The target is the acyl carrier protein of Cryobacterium.

Target sequence: MNEQDARAAVHAAIGQVAPDVDTEDLVETSRLRQDLELDSLDFLRLIETISQATGVDVPERDYTQVSTVKGLVEYVAAHG

Starting nanobody, numbered sequentially along the chain: QVQLQESGGGLVQAGGSLRLSCVASGRTLGNRLMVWFRQAPGKERKFVAAIQRGGTLYAESVKGRFTISRDNAKNTVHLQMNSLKPEDTAVYYCHSFRSRTLEDYWGKGTQVTVSS

A model of the two together, with the target as the first chain:
């Protein structure tokens, strides 16, 4: 899918998993765990939310590629 | 150090059930995030189900059919798999995350084969 649609899906998923995060102020280089303070279960929940919304699965091998908002957007765009 | 050993895999017909177990040794599981992953032939390892003190999470493809549970007295995590489908055929791995890193304790896996 295109990057704009991928970004929208990722931002929506972040808003579902972490409703306290203001996605309008979301910095693309934000690290999901360290900066957005998602714990390991929240991270897995985010990946599953994106899979449901976009059909894009992130295998365990690729978890390191999706540690930032930008990395996740790029991954969804490339695989969607 | 934690060592994980899976068991309970086998061959089953579609619609059947299996119960997988993952026994930890070396340290108690406690509040650790415990996760089942699976790897189908020729595919990457993918998330199946997770359990932590605060709740459970399931991949959409298994929701309603699989149940993850924990028995801290036996230091064991279970995956009850019902209504099995051929697409559930995979090696199933038990995994333990450390809280601040993705440091890996993996089992050796147990084979589940679902025939049509």

All structures and binding effects here come from prediction, not from laboratory measurement.

After F97L+R98E in CDR3, the binder is predicted to bind more tightly. Neither F97 nor R98 has a steady contact; L97 now grazes target S40, while E98 stays free. Such a small change at the interface does not explain the gain. This variant becomes the reference.

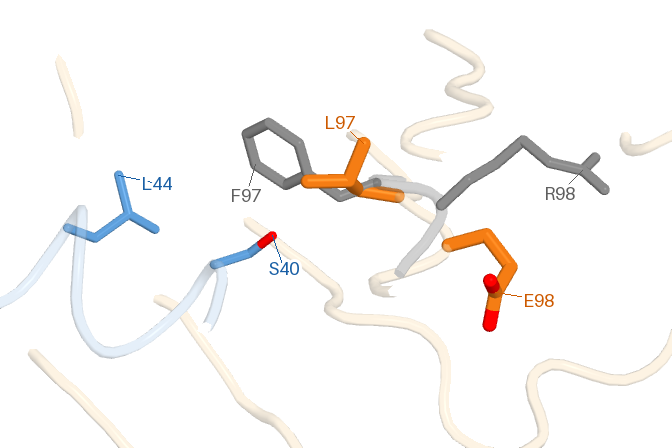
F97L+R98E near target S40 and L44, with old side chains gray, new ones orange and target residues blue. These views use one predicted model apiece and draw its polar contacts as dashes; the text goes by what most predictions agree on, which may be fewer bonds.

The complex with the binder bearing G55A+L57Y in CDR2 is expected to be far looser than with the reference. G55 brushes target L41, and L57 rests against target L41, L44 and R45, but the variant has no reliable pose. Tyrosine may be too bulky for this largely aliphatic patch, though the two substitutions cannot be separated. Both are dropped.

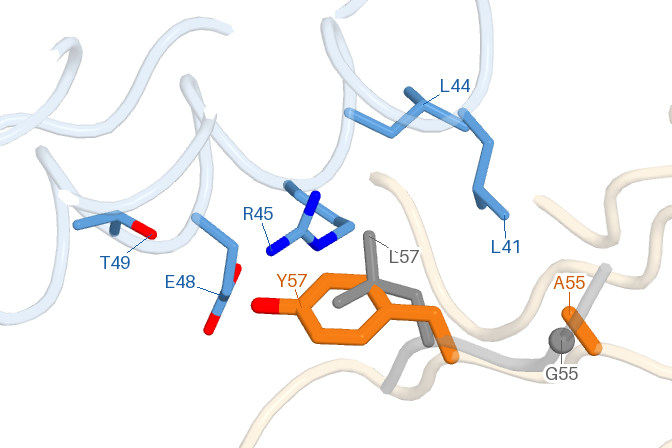
G55A+L57Y with target L41, L44, R45, E48 and T49.

V35P+A50L is likely a large setback. V35 in CDR1 sits against target L44, and A50 in CDR2 just reaches target L41 and L44; with the substitutions, the binder cannot be placed confidently. Proline could disrupt the strand at position 35, or leucine could crowd the target's leucines. The reference stands.

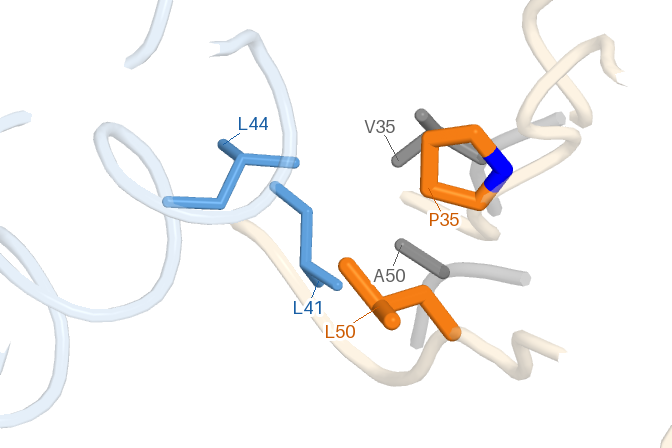
V35P+A50L beside target L41 and L44.

Entry — L57V+A59P in CDR2, binder against the target: a predicted improvement on the reference. V57 keeps leucine's contacts with target L41, L44 and R45, and P59 grazes target E48 as alanine does. Binder K46 gains contact with target P59 and binder G54 a backbone hydrogen bond to target R45, while binder E60 stops packing against target Q52. The more constrained residues may settle CDR2. Both are carried forward.

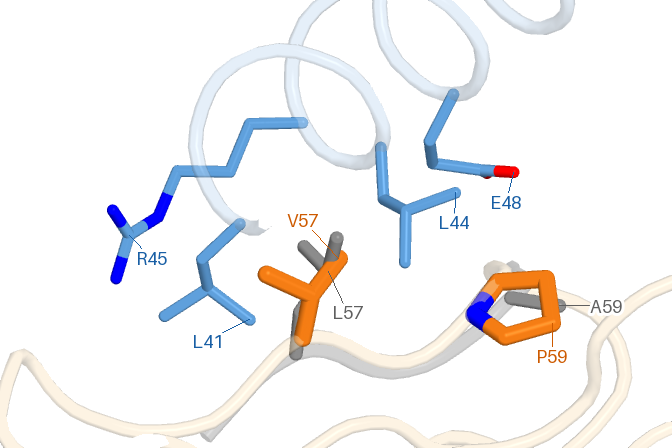
L57V+A59P with target L41, L44, R45 and E48.

After L33I+R100Y+L102I+E103K, the binder is predicted to bind more tightly. Where R100 has no steady partner, Y100 in CDR3 lies against target L32, R33, S40, F43 and S67 and hydrogen-bonds to the backbone of R33 and L38. That partly nonpolar site should suit a ring with a polar tip. I33 in CDR1 retains target S40 and L41, position 102 shifts from target R33 to target E60, and position 103 stays free.

Elsewhere, binder L97 gains a backbone hydrogen bond to target S40, binder F47 reaches target I47, and binder E60 regains target Q52, although the G54 bond goes. Tyrosine is a plausible contributor but is not isolated. All four substitutions enter the reference.

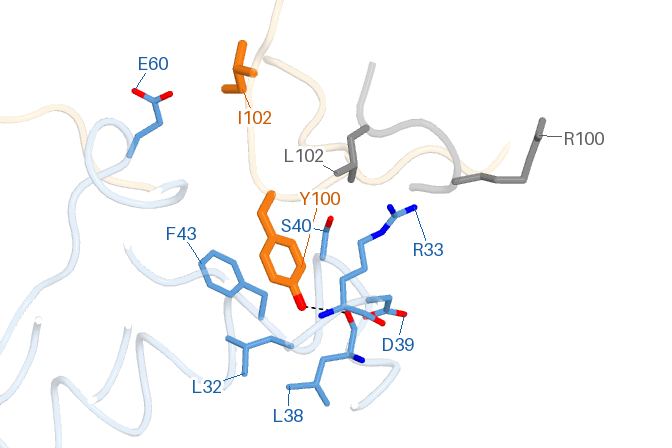
R100Y+L102I, with the old binder laid onto the new pose, near target L32, R33, L38, S40, F43 and E60.

The complex with the binder bearing I33L+Y100D is predicted to be looser than with the reference. D100 keeps none of tyrosine's contacts, and L33 holds target S40 but releases L41, which binder Q52 picks up. Binder V35 and F47 lose target L44 and I47, respectively, and the L97 hydrogen bond disappears. A short, charged side chain probably cannot replace the ring. The variant is set aside.

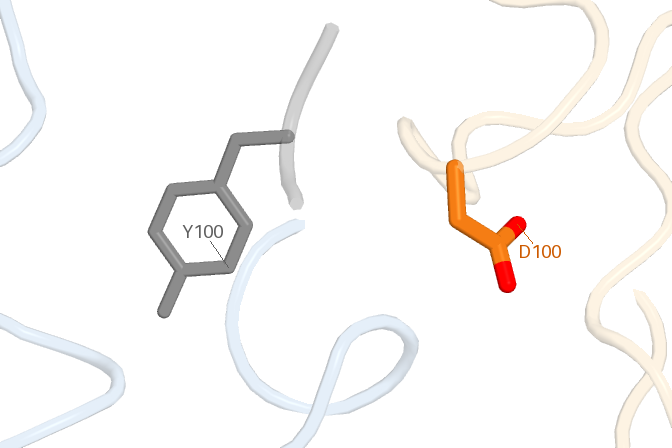
Y100D, with the old binder laid onto the new pose and no target residue close enough to draw.

V57L+Y100R is likely a setback. L57 touches the same target residues as valine, but R100 finds no steady partner. Binder F47 also loses target I47, and L97 no longer packs against target S40. The contacts point to position 100, where arginine has length but no aromatic ring. Neither reversion is kept.

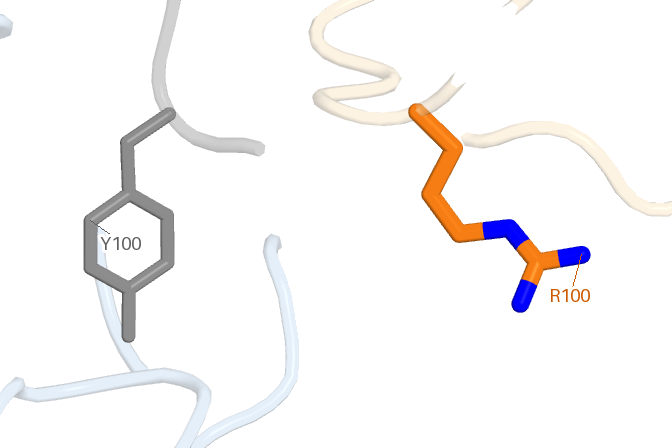
Y100R, with the old binder laid onto the new pose and no target residue within drawing range.

Entry — I33L+V57E+L97F+I102L, binder against the target: a large predicted regression from the reference. In the reference, I33 meets target S40 and L41, V57 meets L41, L44 and R45, L97 meets S40, L44 and Y63, and I102 meets target E60. The variant yields no dependable pose. Three substitutions restore starting residues, which casts suspicion on the new charge at 57 beside the target's leucines, without proving it responsible. The reference is unchanged.

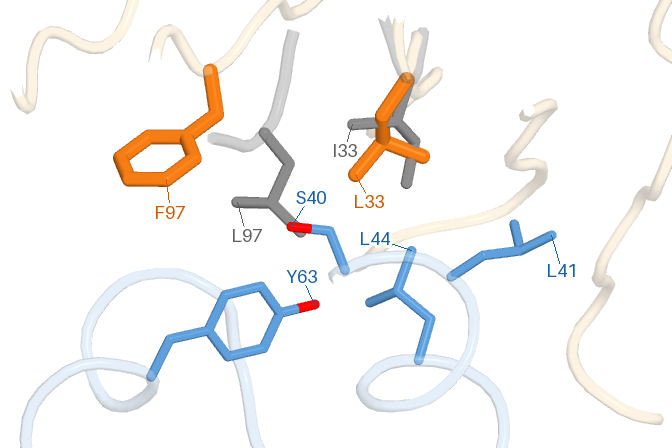
I33L+L97F, with the variant laid onto the reference pose, near target S40, L41, L44 and Y63.

After I33L+Y100G, the binder is expected to bind far more loosely. G100 makes no steady contact, L33 loses target L41, and the V35 contact with target L44, the F47 contact with target I47 and the L97 hydrogen bond all go. This variant differs from I33L+Y100D only at position 100, so glycine appears costlier than aspartate, perhaps because it also makes CDR3 more flexible. It is discarded.

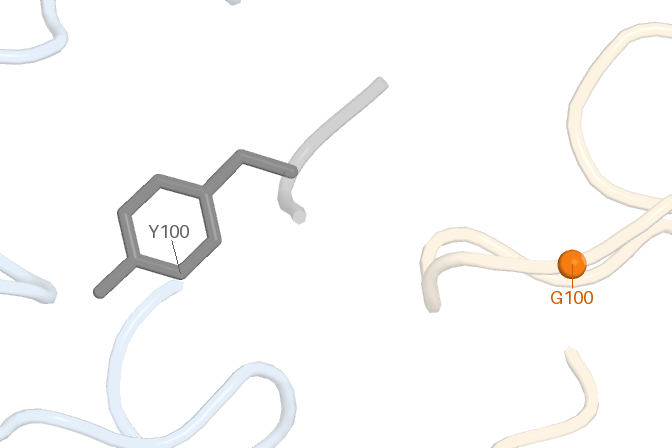
Y100G, with the old binder laid onto the new pose and no target residue near enough to show.

The complex with the binder bearing G55P is predicted to be tighter than with the reference. Like glycine, P55 only skims target L41 and R45, while binder E98, over in CDR3, gains a backbone hydrogen bond to target R33. Proline may help by holding the CDR2 turn in a suitable shape. This variant is the new reference.

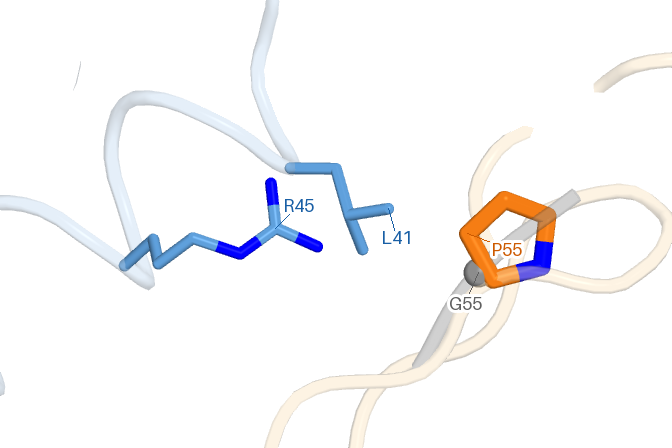
G55P beside target L41 and R45.

A50M+L97T is likely a large setback. The binder cannot be placed reliably, whereas the reference has A50 grazing target L41 and L44 and L97 nestled against S40, L44 and Y63. Methionine may overfill the space at 50, and the smaller, polar threonine may cover the nonpolar surface at 97 poorly. Neither is retained.

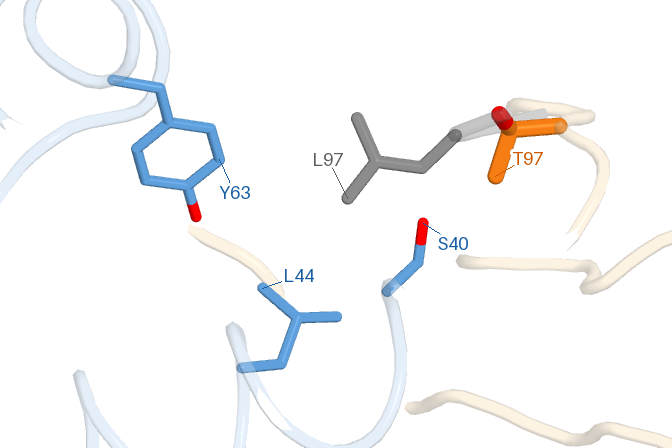
L97T with target S40, L44 and Y63.

Entry — S99V in CDR3, binder against the target: a predicted regression from the reference. Both serine and valine lightly touch target R33 and S40, but neighbouring binder E98 loses its backbone hydrogen bond to R33. The branched side chain may shift the loop while adding no useful packing. S99 stays.

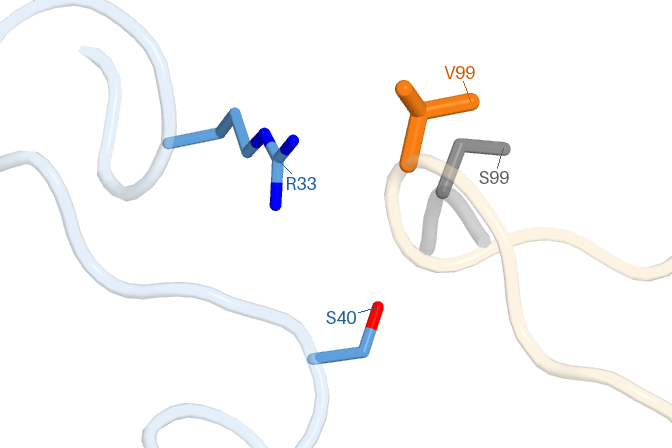
S99V near target R33 and S40.

After A50L+Y100F, the binder is predicted to bind far more loosely. No trustworthy pose remains to compare with the light contact of A50 or the broad contact of Y100. Phenylalanine lacks the hydroxyl that could bond to the backbone of target R33 and L38. However, every variant that enlarges A50 loses its pose, so crowding near target L41 and L44 could suffice. The reference holds.

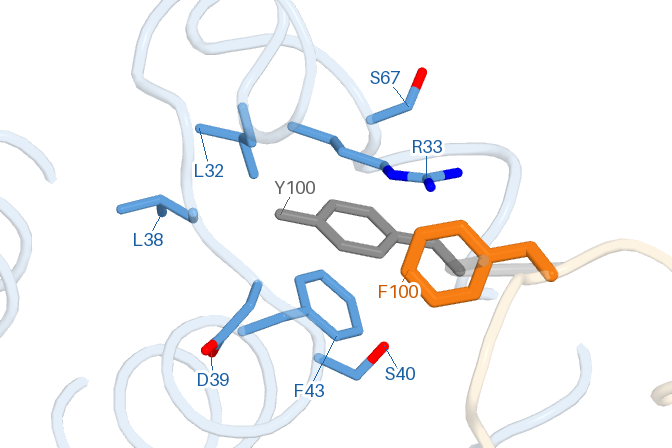
Y100F with target L32, R33, L38, D39, S40, F43 and S67.

The complex with the binder bearing P59A is expected to be looser than with the reference. Either residue only brushes target E48, yet binder F47 loses target I47 and binder I102 loses target E60. This isolated reversion suggests that proline helps indirectly, by positioning the binder's backbone. P59 is kept.

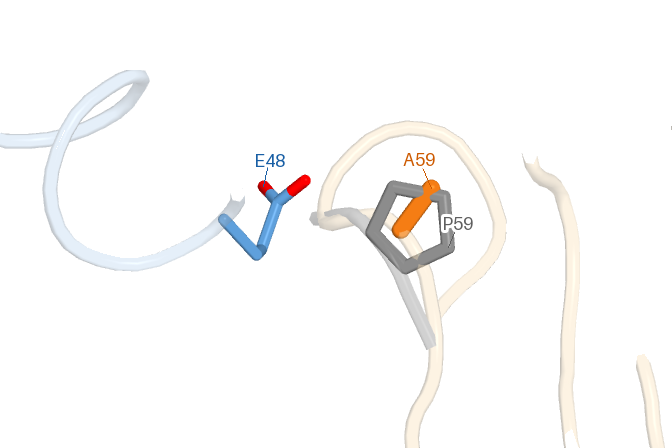
P59A beside target E48.

P55Q+P59A+Y100G+T101V is likely a large setback. Positions 55 and 59 keep their light contacts, but G100 abandons the tyrosine site and V101 loses threonine's contact with target T64. Also gone are the L97 hydrogen bond and the contacts of F47 with target I47 and I102 with target E60. Removing both prolines and the ring plausibly costs both rigidity and packing, though the share of each is unknown. None is carried forward.

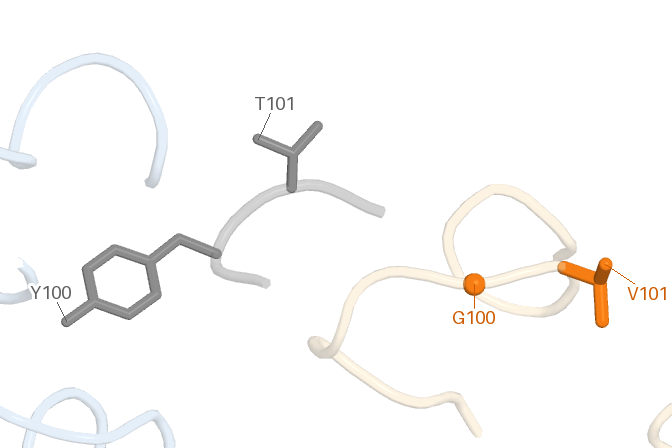
Y100G+T101V, with the old binder laid onto the new pose and no target residue close enough to draw.

Entry — L97Y, binder against the target: a large predicted regression from the reference. Y97 still touches target S40 and Y63 but loses L44 and the backbone hydrogen bond to S40. Binder E98 and Y100 both lose their hydrogen bonds to target R33, and Y100 leaves target L32. The larger ring seems to displace the rest of CDR3. L97 remains.

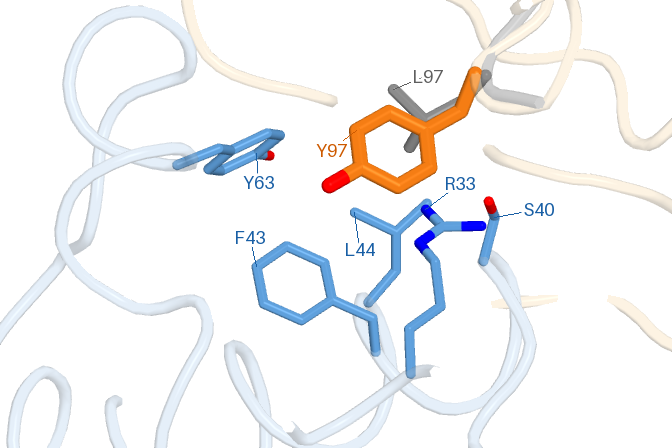
L97Y with target R33, S40, F43, L44 and Y63.

The best design overall is the reference established by G55P. It carries L33I+G55P+L57V+A59P+F97L+R98E+R100Y+L102I+E103K, has a confidently modelled interface, and is predicted to bind far better than the start.

Final sequence: QVQLQESGGGLVQAGGSLRLSCVASGRTLGNRIMVWFRQAPGKERKFVAAIQRGPTVYPESVKGRFTISRDNAKNTVHLQMNSLKPEDTAVYYCHSLESYTIKDYWGKGTQVTVSS

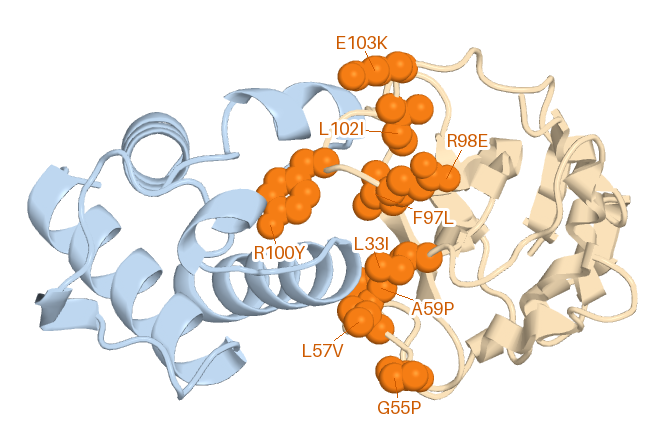
The whole final complex, with the target pale blue, the binder pale orange and side chains that differ from the start as orange spheres.

For this target, the predictions favor compact aliphatic side chains around target S40, L41 and L44, supplied by binder I33, V35, V57 and L97, with a small residue at 50. They favor tyrosine at 100, which reaches target L32 and F43 and bonds to the backbone of R33 and L38. Prolines at 55 and 59 and serine at 99 appear to serve loop shape more than direct contact.

The binder's framework, never varied here, carries most of the remaining modelled interface. Binder E44, R45 and K46 form salt bridges with target R61, E60 and D57, respectively. Binder F37 and W106 lie against target E60, with F37 also on Y63, and binder F47 covers target L44 and I47.

Single substitutions argue against tyrosine at 97, valine at 99 and alanine at 59. With less certainty, because they appear only in combinations, the predictions also disfavor enlarging A50, proline at 35, a bulky or charged residue at 57, threonine at 97, and replacing Y100.